# A nanobody against a NodB homology domain, one trial at a time

The target is a NodB homology domain-containing protein from Paenibacillus, and the binder is a nanobody; both are numbered sequentially along the chains shown.

Target sequence: MLSGFQMIGEYAAKPYAIVGTNPPSSERGSGKKKAYLTFDDGPSRQTKHILRILREKGIKATFFVTGKSSPELQAYYKLILNEGHSLGNHTYSHNYGYIYSSVKAYRKDTEKLNDLLARTAGVRPDIFRFPGGSDNHLSRKAGGRHIMAKIAREMTNIGYRYFDWNVSSTDAAAVTLPKQNILASVRSNSLGKNQIIVLMHDDDHKTTTVEALPDAIDWLKQQGYQFETLSKSSFVFQFLNPPG

Starting nanobody sequence: DVQLVESGGGLVNPGGSLRLSCAASGRISSSDVMGWFRQAPGKEREFVVAIWRGNIIPDAVSLEGRFTISRDNAKNTVYLQINSLRPEDTAVYYCASSESGDDDDFLRNQPYFYWGQGTLVTVSS

Predicted complex (target, then binder):
Amino acid sequence: MLSGFQMIGEYAAKPYAIVGTNPPSSERGSGKKKAYLTFDDGPSRQTKHILRILREKGIKATFFVTGKSSPELQAYYKLILNEGHSLGNHTYSHNYGYIYSSVKAYRKDTEKLNDLLARTAGVRPDIFRFPGGSDNHLSRKAGGRHIMAKIAREMTNIGYRYFDWNVSSTDAAAVTLPKQNILASVRSNSLGKNQIIVLMHDDDHKTTTVEALPDAIDWLKQQGYQFETLSKSSFVFQFLNPPG
Amino acid sequence: DVQLVESGGGLVNPGGSLRLSCAASGRISSSDVMGWFRQAPGKEREFVVAIWRGNIIPDAVSLEGRFTISRDNAKNTVYLQINSLRPEDTAVYYCASSESGDDDDFLRNQPYFYWGQGTLVTVSS
Repeated sequence: MLSGFQMIGEYAAKPYAIVGTNPPSSERGSGKKKAYLTFDDGPSRQTKHILRILREKGIKATFFVTGKSSPELQAYYKLILNEGHSLGNHTYSHNYGYIYSSVKAYRKDTEKLNDLLARTAGVRPDIFRFPGGSDNHLSRKAGGRHIMAKIAREMTNIGYRYFDWNVSSTDAAAVTLPKQNILASVRSNSLGKNQIIVLMHDDDHKTTTVEALPDAIDWLKQQGYQFETLSKSSFVFQFLNPPG
Repeated sequence: DVQLVESGGGLVNPGGSLRLSCAASGRISSSDVMGWFRQAPGKEREFVVAIWRGNIIPDAVSLEGRFTISRDNAKNTVYLQINSLRPEDTAVYYCASSESGDDDDFLRNQPYFYWGQGTLVTVSS
């Protein structure tokens, strides 16, 4: 078949349980079931449809946004907040080669976006999500195998909190993934978890994510989840610091 | 190098169940994708399901809900539980692994670098 190479990253050397049958106890949690819907990469032309659905369902979510230059897209930064959702920083550029080249580059790109959000929406988010997740492999090419740990420490020390996810919608598995795959992923990956952070994307091509969203919300409501937004005081899931 | 060895195939009656295992040798990180494919006689190999960062990546075959993937990192093993077996499930089932990209954005279409030899599942008609 294919000849292969084994890549071993700093992340790969640390054993931890991969959930398929036995999630960590903090994900199973005590108390009420909570769902934190999150949308990466926006705003986009899909943002208005996502906001409409959230409004119709009476729930709030968290948007990890990137830097947009058009006034039309920038208007959504404030609209997201005005409708009661949380904003998080997803870097200005979303450029792996640049943002992961050094701690300084990551901070500069993050602050560039926060400057934009201050001008357009009046906030400087203190929550963020790493492009590709905190355990991504592409950062090694840009800044070496230790760069993610260094960035995570620095950003935490200066007052930020980052969020990964424990429920992937898999909507990024294709440019436009079929709706039924998105729904199946949300259902399958939420099993056995009382606290879930759901990864979805807000992007022009994620039309089926929008189409799946009402059914995903309804199903999660039927499973007893109440919907909340992420903050520095909320439940946190981090690939580099898995819940104990 | 990583070696993948499937087991658990066999002959089963319709409506029965099988649990396939894929034991990996060498280092497999939790961030690597582990997936199952199948190839029925005379047909193209098709993706069934994968697991990545503790999340299940389904596709049309597994959307029926009869297929369940799980992973035991301590044993370096991935499992595929197949329930309510039907004659059309007859195929050679392959385990594969890949280093994923920067998101979950290419898990069905990314090259899998390591493949097992396959295990035959036969469902009598």

Every structure and every outcome here comes from a prediction model scoring the interface, and nothing was measured in a laboratory.

Trial 1. The first trial combines W52→E in CDR2 with D103→G in CDR3. In the starting design, which is the current lead, W52 makes no steady contact with the target, while D103 only grazes G132, W165 and H201. The pair scores above the current lead, so both substitutions are carried forward. E52 still has no steady contact, and G103 keeps only a light touch on G132. The pose shifts, and the binder's L107 gains a backbone-to-backbone hydrogen bond with the target's A173. That new bond may contribute, but the contacts at the two changed positions do not explain the gain.

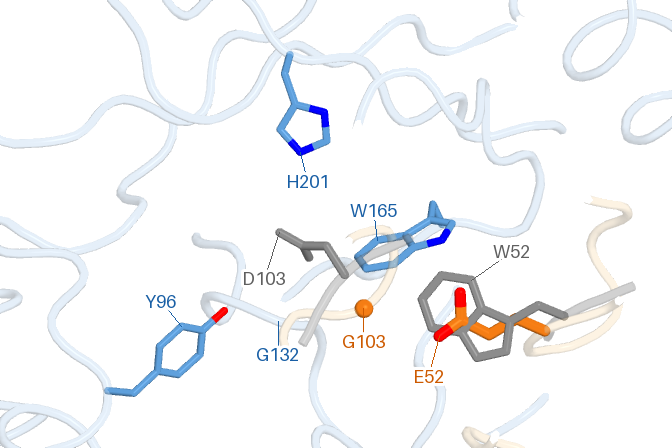
W52→E and D103→G, with the old side chains in gray, the new in orange and the target's Y96, G132, W165 and H201 in blue. Here and below, any dashes link polar atoms that lie close in one sampled model; the description keeps to bonds found in a majority of the models.

Trial 2. The substitutions are P58→Y in CDR2 and G101→Q in CDR3. The backbone of P58 hydrogen-bonds to the target's N181, and G101 lies lightly against Y96, N136 and L138. The variant scores far below the current lead, which stays as it was. The model settles on no reliable placement, so there are no new contacts to read. Glutamine adds bulk where glycine had no side chain, which is one possible cause, but the pair cannot be separated.

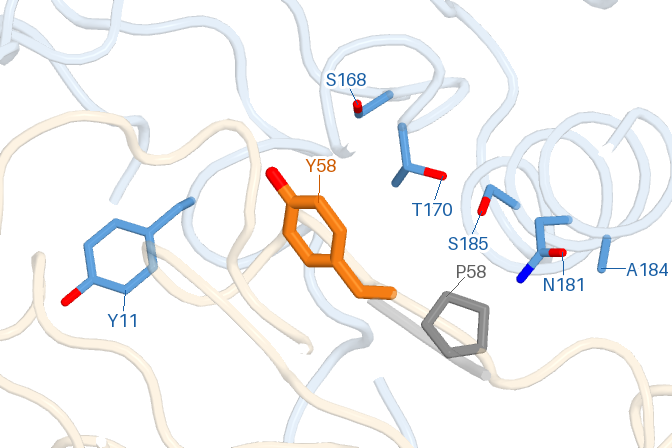
P58→Y beside the target's Y11, S168, T170, N181, A184 and S185.

Trial 3. Two neighbors in CDR2 change together: I57→H and P58→L. I57 packs against the target's T170, and P58 offers its backbone hydrogen bond to N181. The result is far below the current lead, and neither substitution is kept. Again the predicted pose is too uncertain to yield contacts. Isoleucine's larger hydrophobic side chain may suit the spot beside T170 better than the more polar histidine, although leucine at 58 could equally be at fault.

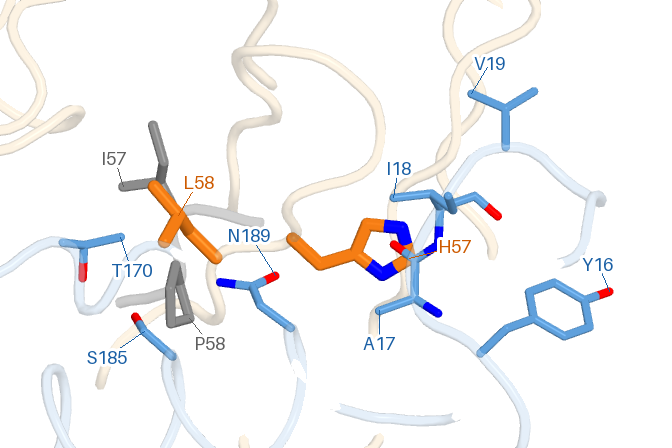
I57→H and P58→L, laid onto the earlier design's pose, with the target's Y16, A17, I18, V19, T170, S185 and N189.

Trial 4. This trial joins I51→V to P58→T, both in CDR2. I51 has no steady contact with the target, whereas the backbone of P58 is bonded to N181. The score falls far below the current lead, which is unchanged. The model cannot place this variant with confidence either. Valine is simply a smaller hydrophobic residue, while threonine brings a polar group, and nothing in the contacts shows which change matters more.

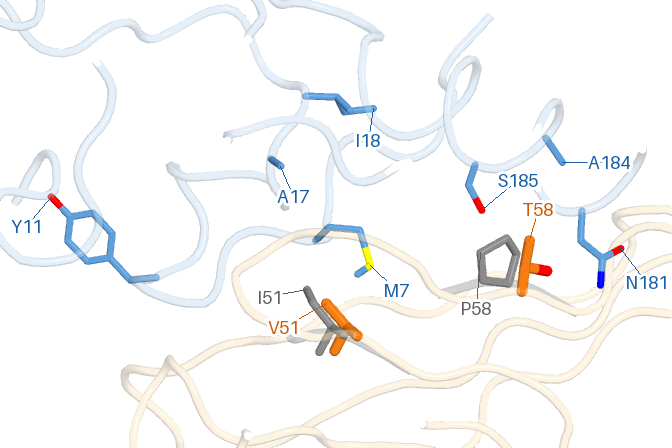
I51→V and P58→T near the target's M7, Y11, A17, I18, N181, A184 and S185.

Trial 5. R53→Y in CDR2 is paired with D104→Y in CDR3. R53 is heavily engaged: its side chain hydrogen-bonds to the backbone of the target's G132, forms a salt bridge with D135 and packs on F239. D104 merely brushes A172. The variant scores far below the current lead and is dropped. No dependable pose emerges. A likely reason is that tyrosine, being uncharged, cannot replace arginine's salt bridge with D135, though the change at 104 may also weigh in.

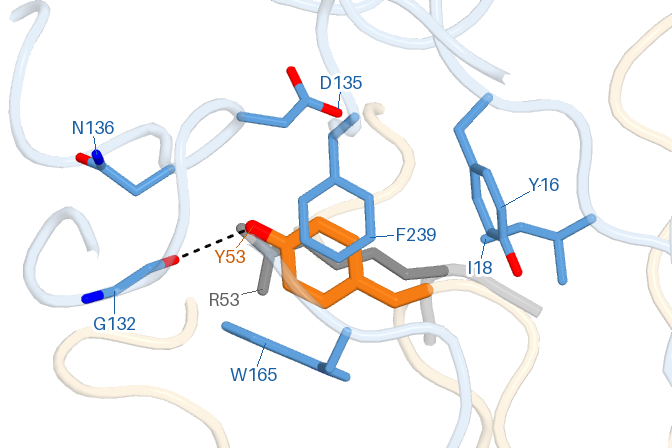
R53→Y facing the target's Y16, I18, G132, D135, N136, W165 and F239.

Trial 6. Here R53→V accompanies D102→E in CDR3. R53 holds the same contacts with G132, D135 and F239. D102 hydrogen-bonds to the target's Y96 and to the backbone of G132, and also packs on G132. Once more the score lies far below the current lead, which stands. The predicted placement is unreliable, leaving no contacts to compare. Valine has no charge to offer D135, which fits the previous trial, but the longer acid at 102 could share the blame.

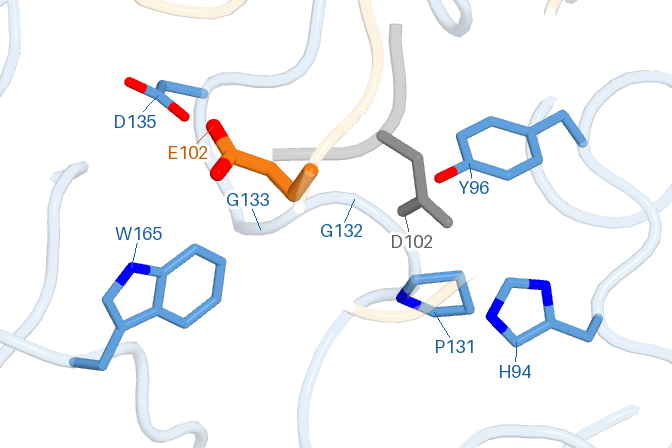
D102→E among the target's H94, Y96, P131, G132, G133, D135 and W165.

Trial 7. A single substitution is made, D105→G in CDR3. D105 has only a slight touch on the target's A172. The variant scores above the current lead and replaces it. G105 touches A172 just as lightly, the pose shifts, and the backbone bond between L107 and A173 disappears. Because nothing else changed, the predicted gain belongs to this substitution. Aspartate's charge had no partner beside the alanine, so removing it may relieve a cost.

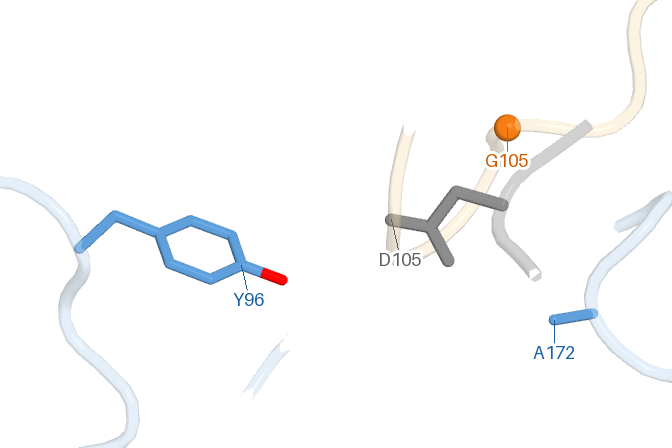
D105→G next to the target's Y96 and A172.

Trial 8. I57→V in CDR2 is combined with S100→G in CDR3. I57 packs on the target's T170, and S100 just reaches H137. This pair scores below the current lead, so the lead is retained. V57 still packs on T170, while G100 has no steady contact. In the shifted pose D104 gains a hydrogen bond to the backbone of G132, but D59 loses its hydrogen bond to N181 and D102 its packing on Y96. Both new side chains are smaller, which may leave the interface less well filled.

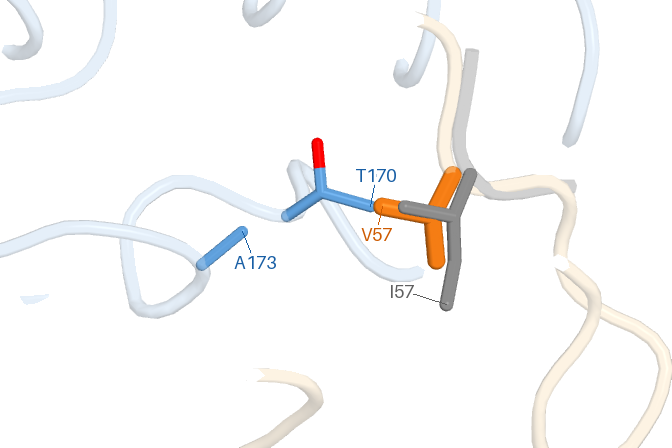
I57→V by the target's T170 and A173.

Trial 9. Two acids in CDR3 are replaced, D102→W and D104→L. D102 hydrogen-bonds to the target's Y96 and packs on Y96 and G132; D104 lies barely within reach of A172. The outcome is far below the current lead, and neither substitution is adopted. W102 now packs on L138, and L104 skims A173. The pose moves, giving R53 packing on W165 but costing the hydrogen bonds that P58's backbone and D59 made to N181. Tryptophan's much greater size may be what displaces the loop, though leucine's part is unknown.

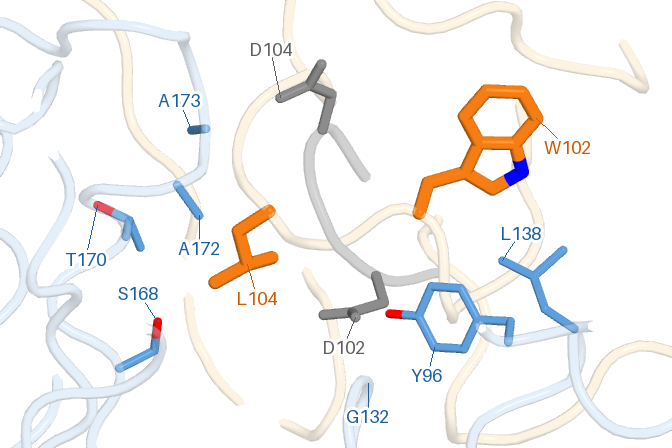
D102→W and D104→L around the target's Y96, G132, L138, S168, T170, A172 and A173.

Trial 10. Further along CDR3, R108→K is joined by P111→D. R108 makes only marginal contact with the target's A174, L177, P178 and N181, and P111 has no steady contact. The variant scores far above the current lead and takes its place, with both substitutions kept. Neither K108 nor D111 touches the target steadily. Elsewhere in the shifted pose, D32 now packs on H137 and R53 on W165, while D102 no longer packs on Y96. The gained packing may help, but the contacts do not account for so large a rise.

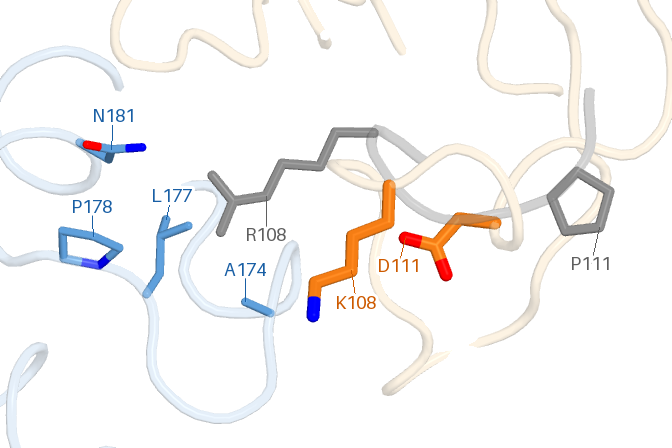
R108→K and P111→D with the target's A174, L177, P178 and N181.

Trial 11. G105→R and L107→F both fall in CDR3. G105 sits lightly against the target's A172, A173 and A174, and L107 packs on A173. The score drops far below the current lead, which remains in place. R105 grazes only A173, while F107 packs on both A173 and L177. The shift costs D32 its packing on H137 and F106 its backbone-to-backbone hydrogen bond with A173, although R27 also moves away from the like-charged R140. A large charged side chain without a partner among alanines is a plausible cause, but the phenylalanine is not cleared.

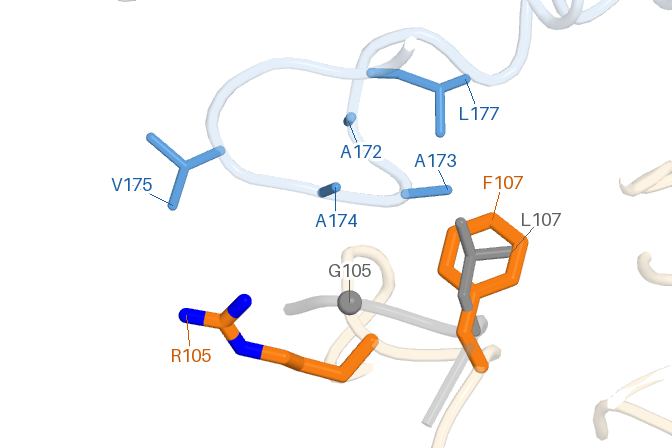
G105→R and L107→F beside the target's A172, A173, A174, V175 and L177.

Trial 12. D59→F in CDR2 is tested with D102→E in CDR3. D59 hydrogen-bonds to the target's N181; in this lead, D102 has no steady contact. The pair scores far below the current lead and is set aside. F59 packs on N181 instead of bonding to it, and E102 remains without contact. D32 loses its packing on H137, as does L107 on A173. Phenylalanine's side chain cannot form the hydrogen bond that the polar N181 received from aspartate, which may explain part of the fall.

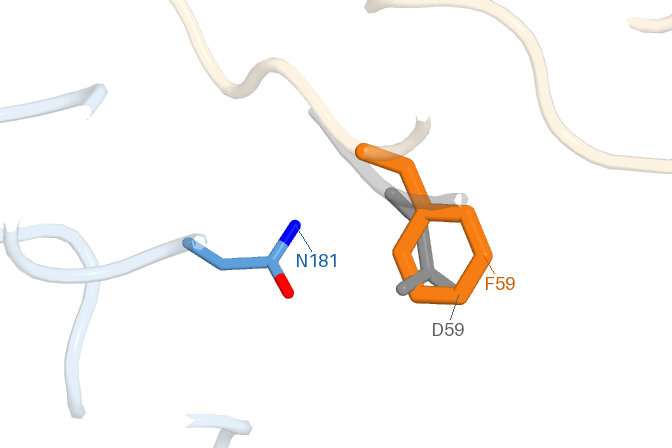
D59→F at the target's N181.

Trial 13. The substitutions are S30→N in CDR1 and I56→G in CDR2. S30 comes only slightly into contact with the target's D135, and the backbone of I56 hydrogen-bonds to N189. The variant lands far below the current lead, which is kept. The model finds no trustworthy arrangement. Glycine removes the whole hydrophobic side chain at 56, a possible source of the loss, but the asparagine may matter too.

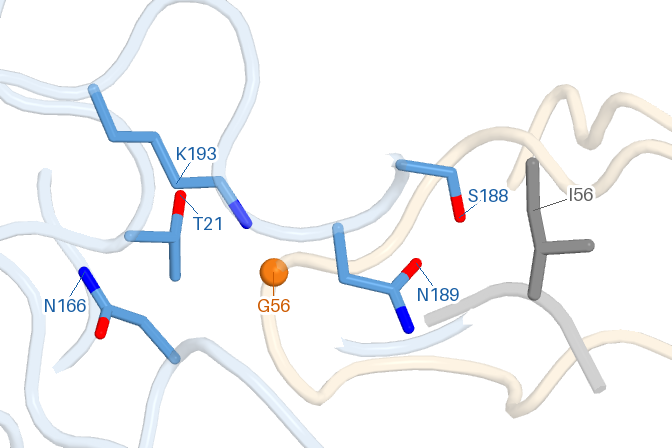
I56→G, laid onto the earlier design's pose, near the target's T21, N166, S188, N189 and K193.

Trial 14. G105→D restores the original residue at that CDR3 position, and Q110→E changes another nearby. G105 lightly touches the target's A172, A173 and A174, and Q110 has no steady contact. The pair scores below the current lead, so glycine and glutamine stay. D105 packs on A174, E110 touches nothing steadily, and D102 regains packing on Y96. In exchange, D32 loses its packing on H137 and F106 its packing on A173. An unpartnered negative charge beside alanines may again be unfavorable, in keeping with trial 7.

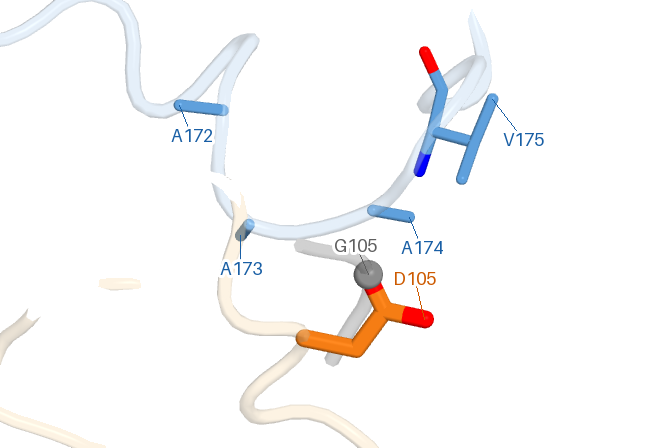
G105→D against the target's A172, A173, A174 and V175.

Trial 15. S31→Q in CDR1 is coupled with N55→Y in CDR2. S31 packs on the target's D135 and hydrogen-bonds to H137. N55 packs on V167, S168 and N189, and its side chain hydrogen-bonds to the backbone of S168. The result is far below the current lead, which does not change. Q31 keeps D135 but loses the bond to H137. Y55 packs on W165, N166, S168 and N189 and bonds to the backbone of W165 instead. R53 and D32 lose their packing on W165 and H137, respectively. The two larger side chains may disturb a close fit, even though tyrosine finds many contacts.

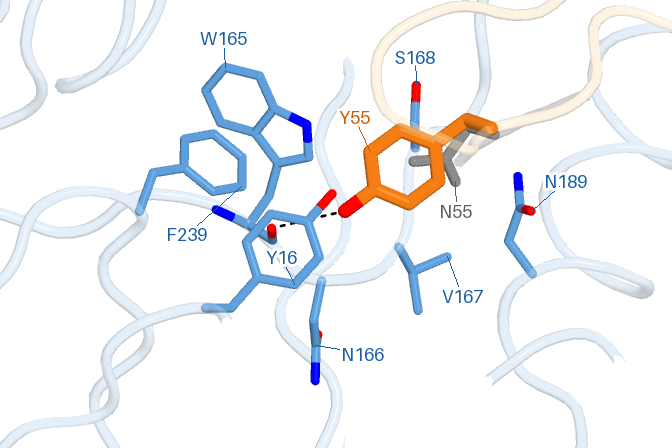
N55→Y among the target's Y16, W165, N166, V167, S168, N189 and F239.

Trial 16. R27→K in CDR1 goes with D104→T in CDR3. R27 lies near the target's R140, a pairing of like charges, and D104 only skirts A172 and A173. The variant scores level with the current lead, and the lead is not replaced. K27 now sits near R145, another like charge, and T104 still barely meets A172. Lysine keeps the positive charge, so the mild repulsion probably remains.

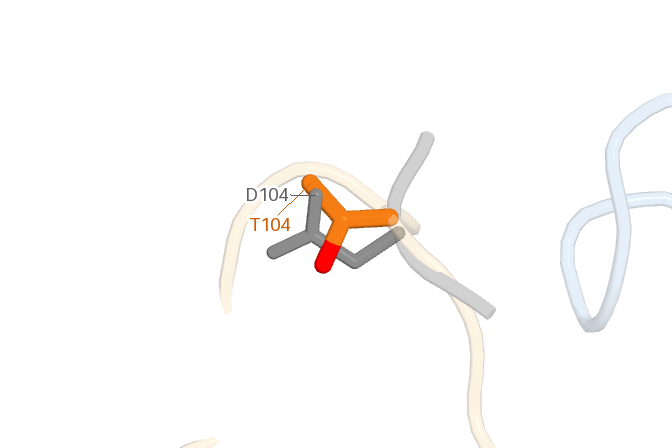
D104→T, where no target residue is close enough to be drawn.

Trial 17. P58→Q in CDR2 is made together with D102→Y in CDR3. The backbone of P58 hydrogen-bonds to the target's N181, and D102 has no steady contact. The score is far below the current lead, and both original residues stay. Q58 preserves the backbone bond and adds a hydrogen bond to S188, while Y102 makes no steady contact. D32 loses its packing on H137. Tyrosine's extra bulk at 102 may be costly, but the contacts alone do not explain so large a drop.

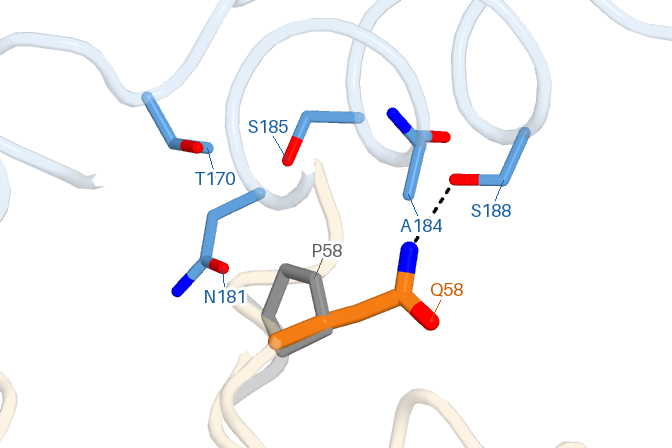
P58→Q with the target's T170, N181, A184, S185 and S188.

The best design overall is the one reached in trial 10. It carries W52→E, D103→G, D105→G, R108→K and P111→D, and it scores far above the starting design.

Final nanobody sequence: DVQLVESGGGLVNPGGSLRLSCAASGRISSSDVMGWFRQAPGKEREFVVAIERGNIIPDAVSLEGRFTISRDNAKNTVYLQINSLRPEDTAVYYCASSESGDGDGFLKNQDYFYWGQGTLVTVSS

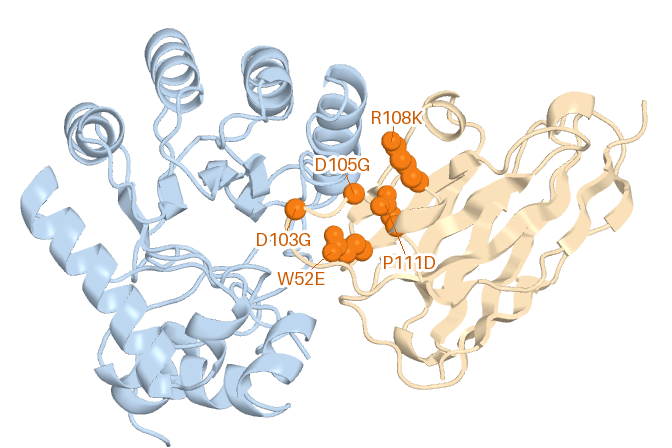
The whole final complex, with the target in pale blue, the binder in pale orange and the side chains that differ from the start as orange spheres.

What this target wants from a binder

The predictions favor a CDR2 that carries much of the interface. Position 53 calls for a long, positively charged side chain: R53 reaches D135, the backbone of G132, and the aromatic W165 and F239, and both uncharged replacements came with large losses. Position 57 favors a sizable hydrophobic residue against T170. Next to it, proline at 58 is best left alone, since all four replacements fell far behind, even the one that kept the backbone bond to N181. Aspartate at 59 suits N181 through its hydrogen bond, and asparagine at 55 suits the surface formed by V167, S168 and N189. In CDR1, small polar S31 pairs well with H137.

CDR3 asks for restraint. Near A172, A173 and A174, position 105 favors glycine over a charged residue, a lesson that rests most firmly on the single substitution in trial 7. L107 offers hydrophobic packing on A173. Aspartate at 102 is worth keeping, because every larger residue tried there accompanied a large loss. Position 104 seems more tolerant of a small polar residue than of a bulky one.

Most of these lessons keep some doubt, because nearly every trial changed two residues at once. The gains from 52 with 103, and from 108 with 111, belong to the pairs and are not explained by direct contacts. What to avoid is clearer: losing the positive charge at 53, placing unpartnered charge beside the alanines, and adding bulk at 102.